# Editing an antibody Fv against a putative pre-16S rRNA nuclease

An arginine on one of the target's helices meets both VL CDR-L1 and CDR-L2, in a site that also spans neighboring strands and loops. The target is a putative pre-16S rRNA nuclease from Candidatus Azambacteria, or possibly one domain of it.

Target sequence: MKYLGIDYGEKRIGIAVSDDNGMIAFPHATIENISSTLAEIKKICDAEKPVQIVIGMPMLIGEVSPFMRTIRMFGDALARFVQIPVVYENEIFTTKMATRDGAKKNTLDQSSAALILQSWIDRNRKKE

Starting Fv: VH: QVQLVQSGGGVVQPGRSLKLSCLASGYTLTSYHMNWVKQRPGRGLEWIGRIWFARGATHYNQDFKDRFTISRDKSKNTLYLQMNSLRPEDTAVYYCARQIPTYFEDWGQGTLVTVSS VL: DIQMTQSPSTLSASVGDRVTITCKASENIIDQVSWYQQKPGKAPKLLIYGADTLHTGVPSRFSGSGSGTDFTLTISSLQPDDFATYYCGQSYDLPSTFGQGTKVEVK

Modelled complex:
Amino acid sequence: MKYLGIDYGEKRIGIAVSDDNGMIAFPHATIENISSTLAEIKKICDAEKPVQIVIGMPMLIGEVSPFMRTIRMFGDALARFVQIPVVYENEIFTTKMATRDGAKKNTLDQSSAALILQSWIDRNRKKE
Amino acid sequence: QVQLVQSGGGVVQPGRSLKLSCLASGYTLTSYHMNWVKQRPGRGLEWIGRIWFARGATHYNQDFKDRFTISRDKSKNTLYLQMNSLRPEDTAVYYCARQIPTYFEDWGQGTLVTVSS
Amino acid sequence: DIQMTQSPSTLSASVGDRVTITCKASENIIDQVSWYQQKPGKAPKLLIYGADTLHTGVPSRFSGSGSGTDFTLTISSLQPDDFATYYCGQSYDLPSTFGQGTKVEVK
């Protein structure tokens, strides 16, 4: 069973994929966040055939931010578009790094996606 | 025009089995998790488990895992709850609910199960 | 397992009152709380998801707030149709769990 991880950004989206056993997350790609984004993610889903998509959700303050709503709208649209279940994973540490340092761009986006996905894998494995 | 129509409830004796049904209409269930939720009289909501309708992967609340089985028939667009070794504390209304992506957006009307000697 | 603790368990109110119901998660669930309304003999009905987003057709007197572990449902001016039991719930982490419910009844 493969899983797909997403680090959503307004300009770029980091993507990670797990191994075939759903144990270890790997960086996969960074794509631009443009009108064709859902189609590009669908191509990855068609190739990798994940059974679950995990999207990072940053939490910066005590209230829901406009950016969190944007991520939720994206994830809801993605779930309907690729017809694969979507869940959100807390990325509080990744959010702190992302808001501070733009110099870590392309590699960090897909590496951040792998950290998000691995966090969810570790939590999900304990429930099985 | 999404509807979840439930059936299969009734009065049964302790130790017996019962299979509940939840028929979906107005959309295809393949991309969604379908859930079962229990509510005892005068009590709150208790999640039983879910199934990813397309692939059949299931997750259960450990409290129900030994006696309850969730399944589906894709050709009939129908979700099932098989309940075995029924006990008086299983007396409840049982709901099916469609999850998208993480919220229980649509609910069936509920099915009353009464387990009494 | 993530426990959802609602407060109060019962609330007596009059039409026109501002009603506030709180829900505390035992772990950080970001904004992944939903609020449901249930009337006797009927199924629960989704009111709010993502902590603050009204589901289609829900009156604007309902609002939600909070993130992390502390969440609030507010009815700005209680109407006769609003006497019901309210539940918070989460599917951020399995098992999905609900608060124990808050019954809003006539004062």
């Amino acid at each position: 069973m493969k899983y797909l991880g997403i680090d959503y950004g307004e300009k770029r989206i980091g993507i990670a994929v797990s191994d075939d056993n759903g144990m270890i997350a790997f960086p996969h790609a960074t794509i631009e966040n443009i009108s064709s984004t859902l189609a590009e993610i669908k191509k990855i889903c068609d190739a990798e055939k994940p059974v679950q998509i995990v999207i990072g959700m940053p939490m910066l303050i005590g209230e829901v931010s406009p950016f969190m709503r944007t991520i939720r709208m994206f994830g809801d649209a993605l779930a309907r578009f690729v017809q694969i279940p979507v869940v959100y994973e807390n990325e509080i540490f990744t959010t702190k790094m992302a808001t501070r340092d733009g110099a870590k761009k392309n590699t960090l986006d897909q590496s951040s996606a792998a950290l998000i996905l691995q966090s969810w894998i570790d939590r999900n494995r304990k429930k099985e | 025009q999404v509807q979840l129509v439930q059936s299969g409830g009734g009065v049964v004796q302790p130790g017996r089995s019962l299979k509940l049904s939840c028929l979906a209409s107005g959309y295809t269930l393949t991309s969604y998790h379908m859930n079962w939720v229990k509510q005892r009289p005068g009590r709150g909501l208790e999640w039983i488990g879910r199934i990813w309708f397309a692939r059949g992967a299931t997750h259960y609340n450990q409290d129900f895992k030994d006696r309850f089985t969730i399944s589906r028939d894709k050709s009939k667009n129908t979700l099932y709850l098989q309940m075995n070794s029924l006990r008086p504390e299983d007396t409840a209304v049982y709901y099916c609910a469609r999850q998208i992506p993480t919220y229980f957006e649509d609910w069936g009307q509920g099915t009353l199960v009464t387990v009494s000697s | 397992d993530i426990q959802m603790t609602q407060s109060p368990s019962t609330l007596s109110a009059s039409v026109g009152d501002r009603v506030t119901i709180t829900c505390k998660a035992s772990e950080n669930i970001i904004d992944q709380v939903s609020w449901y309304q249930q009337k006797p003999g009927k199924a629960p009905k989704l009111l709010i998801y993502g902590a603050d987003t009204l589901h289609t057709g829900v009156p604007s007197r309902f609002s939600g707030s909070g993130s992390g572990t502390d969440f609030t449902l507010t009815i700005s001016s209680l109407q006769p149709d609003d006497f019901a039991t309210y539940y918070c719930g989460q599917s951020y982490d399995l098992p999905s769990t609900f608060g124990q419910g808050t019954k809003v009844e006539v004062k």

All structures here are computed, and each edit's effect is inferred from them rather than measured. Each candidate is built on and compared with the template, the best design so far. Numbering is sequential along each chain, and residues not marked VH or VL belong to the target.

## VH S31V

VH S31, in CDR-H1, rests against loop residue Q83. The S31V variant will presumably bind on par with the template, which stays unchanged. Valine keeps that contact while VH P101 loses touch with V86, suggesting that extra hydrophobic bulk offers little here.

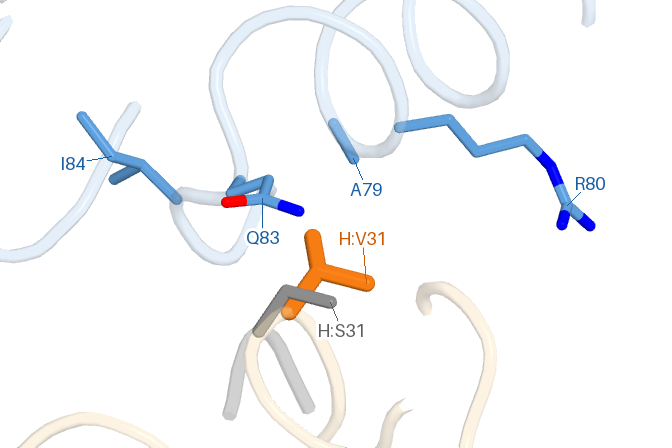
VH S31V near target A79, R80, Q83 and I84, with the old side chain gray, the new one orange and target residues blue. Dashes in these pictures mark polar contacts in a single prediction; the description keeps to bonds found in a majority of the models.

## VL D93Y

VL D93, in CDR-L3, forms salt bridges with R123 and K127. Replacing it with tyrosine sharply weakens predicted affinity, and the edit is dropped. No reliable bound arrangement emerges, probably because a neutral ring cannot balance these two positive charges.

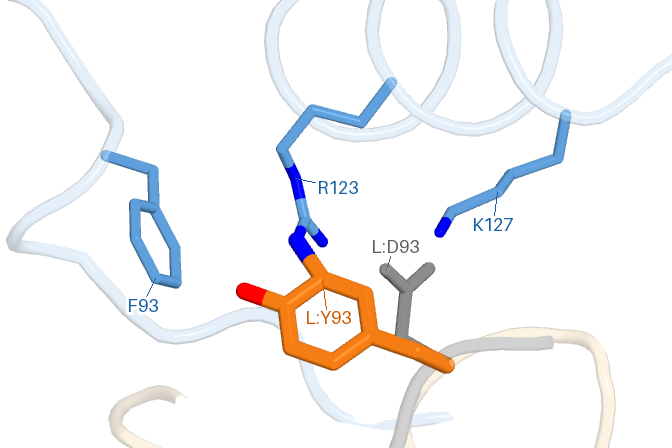
VL D93Y with target F93, R123 and K127.

## VL L94G

The adjacent VL L94 only grazes K127. Modelled binding for L94G seems far weaker than for the template, so leucine stays. The Fv cannot be placed with confidence, which so slight a contact does not explain. Glycine may loosen the loop that presents VL D93.

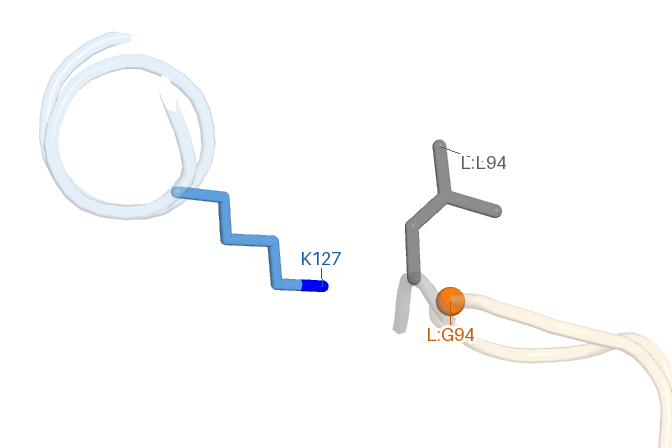
VL L94G beside target K127.

## VL I30T

VL I30, in CDR-L1, packs against M57, M59 and N90. I30T is expected to weaken binding greatly and is rejected. Threonine retains M57 and N90 but loses M59, although VH Y103 gains a hydrogen bond to D76. A smaller, more polar side chain likely covers the methionines poorly.

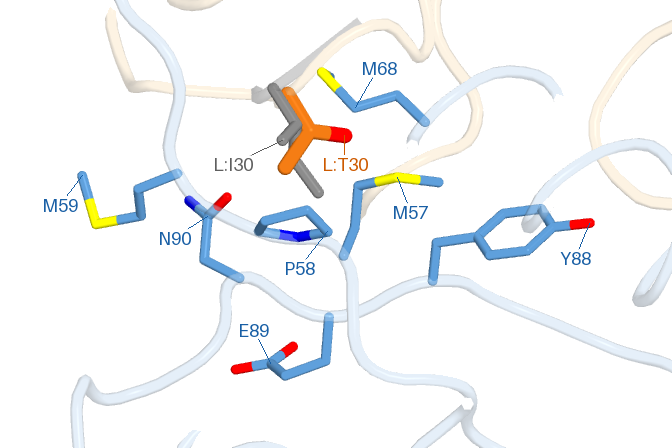
VL I30T with target M57, M59, Y88 and N90.

## VH H59N

VH H59, in CDR-H2, has no persistent contact with the target. The H59N variant is predicted to bind about as well as the template and is not adopted. Asparagine finds no partner either, consistent with a position outside the interface. Elsewhere, VL I30 slips off M59 without evident cost.

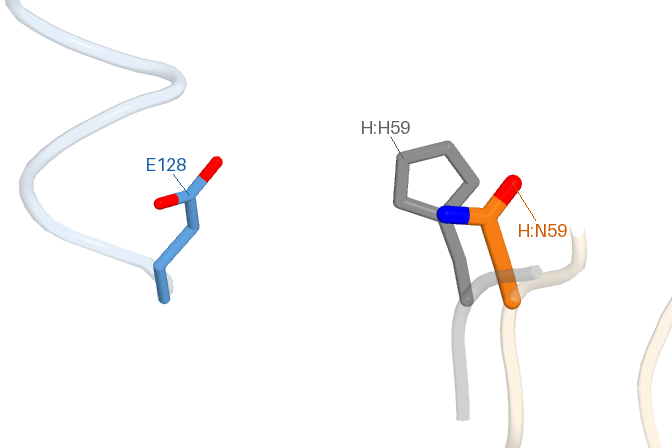
VH H59N with target E128.

## VL D52V

VL D52, in CDR-L2, lies against V64 and forms salt bridges with the helical arginines R69 and R72. Valine here severely reduces computed affinity, and the template is retained. The complex has no dependable modelled structure. Valine could suit V64, but it removes a countercharge that both arginines probably need.

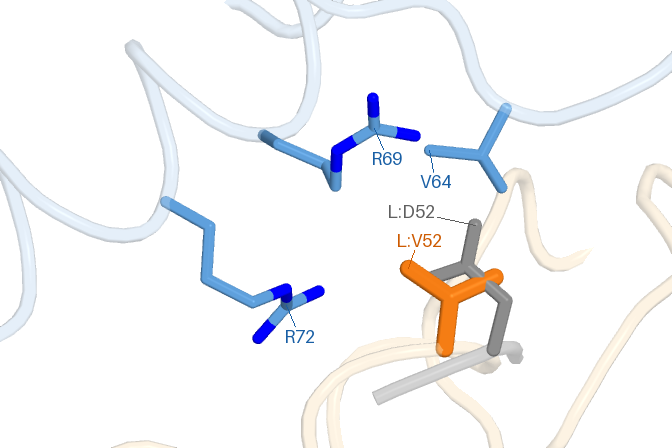
VL D52V with target V64, R69 and R72.

## VL N28V

VL N28, in CDR-L1, sets its polar amide against M59. Predicted binding strength for N28V seems higher than for the template, and this candidate becomes the new template. Valine keeps the M59 contact and is plausibly a better match for a nonpolar methionine. VL I30 now reaches Y88, and framework residue VL S67 shifts a hydrogen bond from the backbone of G62 to that of L60. VL D93 packs less against K127 but keeps its salt bridges.

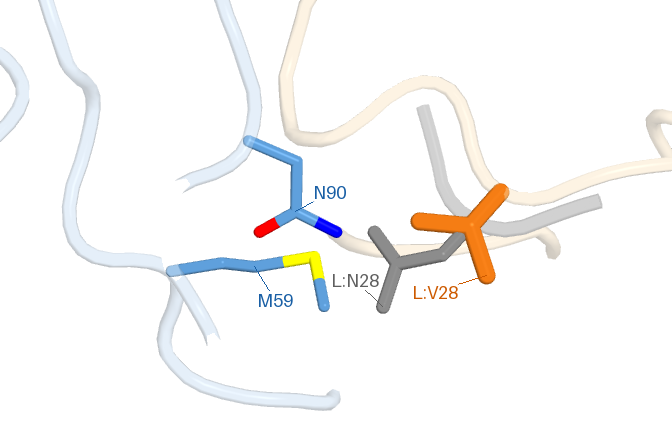
VL N28V near target M59 and N90.

## VH P101L

VH P101, in CDR-H3, touches helix residue D76 and strand residue V86. P101L is expected to weaken binding, so it is set aside. Leucine meets the same residues, while VL I30 loses Y88. The longer side chain may shift the fit, and it offers the D76 carboxylate no polar partner.

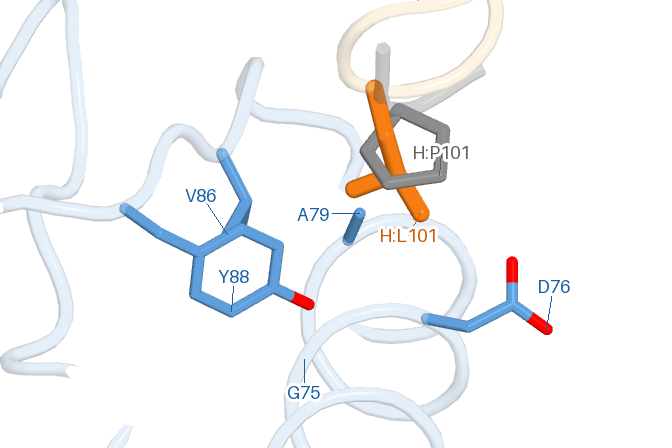
VH P101L with target D76, A79, V86 and Y88.

## VL Y92W and VL D93K

In the template, VL Y92 hydrogen-bonds to the N90 backbone and packs against R123, while VL D93 pairs with R123 and K127. The double variant will presumably bind much more weakly, and neither edit is kept. Its docking is uncertain. Lysine would face two like charges, a plausible cause given the D93Y result, but tryptophan also removes a hydroxyl and the two effects cannot be separated.

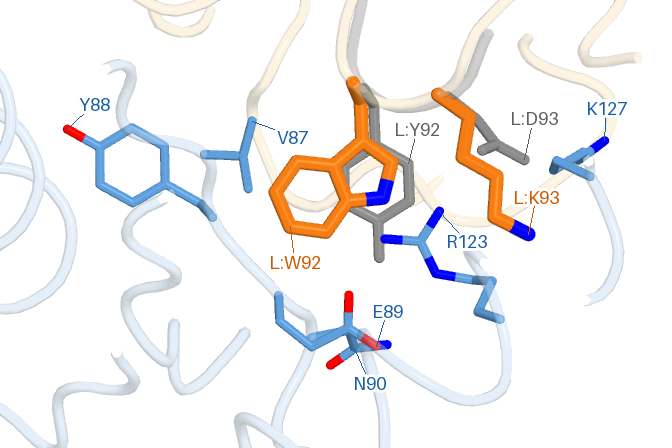
VL Y92W and D93K overlaid on the template's pose, with target N90, R123 and K127.

## VH P101T and VL L94W

This candidate replaces VH P101, which contacts D76 and V86, and VL L94, which brushes K127. Together the edits improve predicted affinity, and both enter the template.

VH T101 keeps both contacts and adds a hydrogen bond to D76, which leucine could not supply. VL W94 lies against K127 and hydrogen-bonds to it through the backbone. VH Y103 gains packing on D76, VL I30 on E89 and VL D93 on K127, while VL Y92 leaves R123. A hydroxyl suits a carboxylate, and an indole suits the aliphatic stem of lysine, but neither edit can be credited alone.

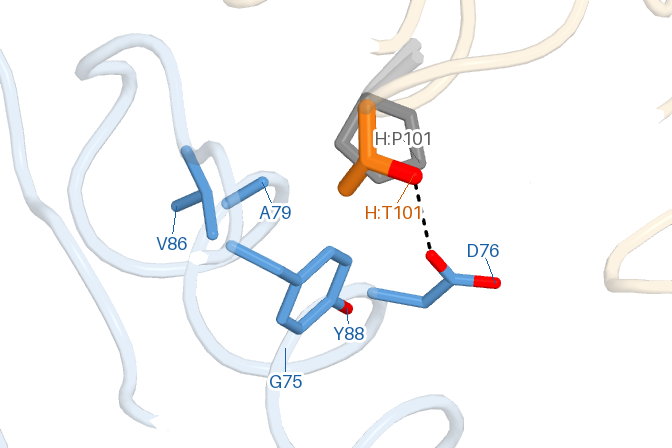
VH P101T with target D76, A79, V86 and Y88.

## VH Y32Q

VH Y32, in CDR-H1, makes only marginal contact with R80. Modelled binding for Y32Q seems stronger than for the template, and the edit is carried forward. Glutamine hydrogen-bonds to the backbone of A79 and packs against A79, I84 and P85, though VL I30 loses E89. The slimmer, flexible side chain probably enters a niche between helix and loop that the ring does not reach.

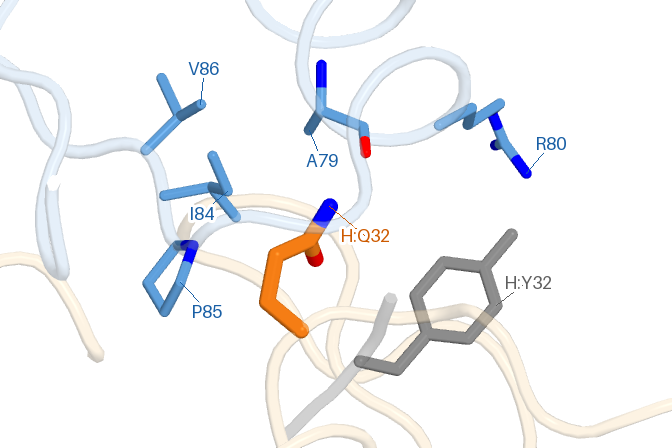
VH Y32Q with target A79, R80, I84 and P85.

## VH T102M

VH T102, in CDR-H3, sits against Y88. T102M is expected to weaken binding, and threonine stays. Methionine keeps Y88 and adds V87, so the contacts do not account for the decline. A short, branched residue may hold the loop in a better shape.

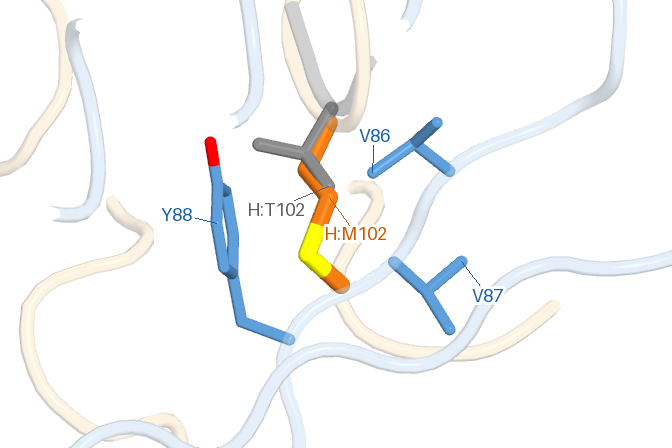
VH T102M with target V86, V87 and Y88.

## VH Y103D

VH Y103, in CDR-H3, packs against D76 and hydrogen-bonds to it. The Y103D variant is predicted to bind more weakly than the template and is discarded. Aspartate makes no lasting contact, perhaps because it is short and repelled by D76. VH appears to shift: VH H33, VH R55 and VH A57 reach Q52, V51 and M1, respectively, while VH Q32 loses its bond to A79 and VH W52 leaves I84 and P85.

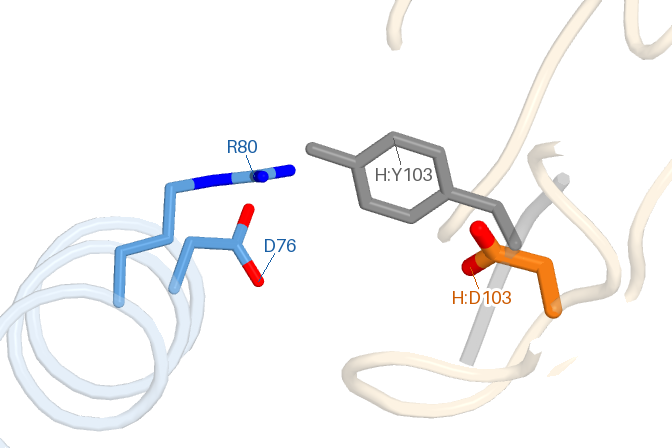
VH Y103D with target D76 and R80.

## VH E105W

VH E105, in CDR-H3, forms a salt bridge with R80. Tryptophan here lowers computed affinity, so glutamate is retained. The indole scarcely reaches R80, and a new hydrogen bond from VH Q32 to the I84 backbone does not appear to compensate. The lost charge likely matters, especially with positively charged VH R98 also near R80.

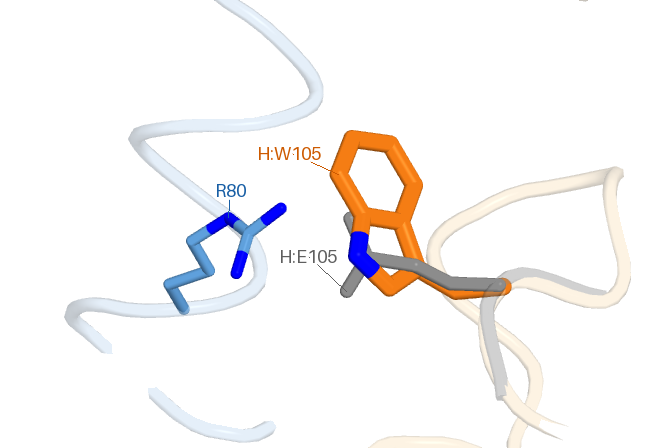
VH E105W beside target R80.

## VL I30F

In the template, VL I30 contacts M57, M59, Y88 and N90. Predicted binding strength for I30F seems far lower, and the edit is not taken up. Phenylalanine keeps M57 and N90 but trades M59 and Y88 for L60. Although VL S67 gains contacts with L60 and G62, VL V28 loses M59, VL D31 loses M68, and VL G50 loses its backbone hydrogen bond to R72. The ring probably displaces its neighbors. Together with I30T, this suggests a site selective for both size and nonpolar character.

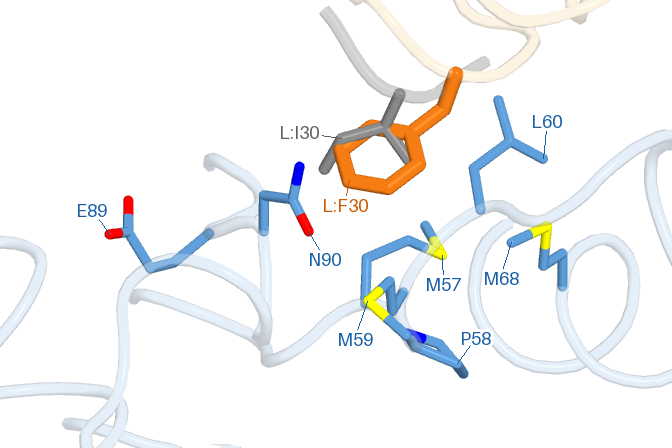
VL I30F with target M57, M59, L60, M68 and N90.

## VH T30Y

VH T30, in CDR-H1, lightly touches Q83. T30Y is expected to leave binding about as is, and the template stands. Tyrosine packs against Q83 and VL I30 regains E89, but VH Q32 loses its hydrogen bond to A79. These changes may offset one another.

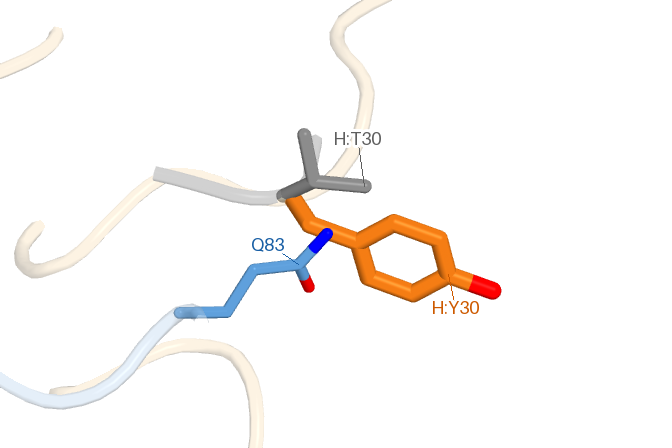
VH T30Y beside target Q83.

## What the predictions favor

The best design carries VH Y32Q, VH P101T, VL N28V and VL L94W. It is predicted to bind far better than the starting Fv, and its interface is modelled with confidence.

Final Fv: VH: QVQLVQSGGGVVQPGRSLKLSCLASGYTLTSQHMNWVKQRPGRGLEWIGRIWFARGATHYNQDFKDRFTISRDKSKNTLYLQMNSLRPEDTAVYYCARQITTYFEDWGQGTLVTVSS VL: DIQMTQSPSTLSASVGDRVTITCKASEVIIDQVSWYQQKPGKAPKLLIYGADTLHTGVPSRFSGSGSGTDFTLTISSLQPDDFATYYCGQSYDWPSTFGQGTKVEVK

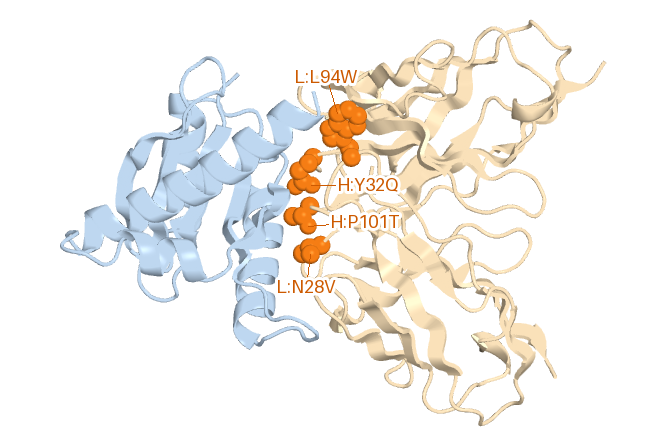
The whole final complex, with the target pale blue, the Fv pale orange and side chains that differ from the start as orange spheres.

The predictions favor acidic residues facing the target's basic ones: VL D52 at R69 and R72, VL D93 at R123 and K127, and VH E105 at R80. VL D31 also pairs with R72, though it is never varied.

Around M57, M59 and Y88, they favor branched nonpolar side chains, namely valine at VL 28 and isoleucine at VL 30. Near D76 and the A79 backbone, they favor hydrogen-bond donors: VH Y103, VH Q32 and possibly VH T101, whose benefit is seen only together with VL W94 at K127. Compact VH T102 is preferred over methionine against Y88.

Edits to avoid include removing those acidic charges, placing an acid beside D76, putting glycine at VL 94, shrinking or enlarging VL I30, and introducing longer hydrophobic side chains at VH 101 or 102. The substitutions tried at VH 30, 31 and 59 make little predicted difference.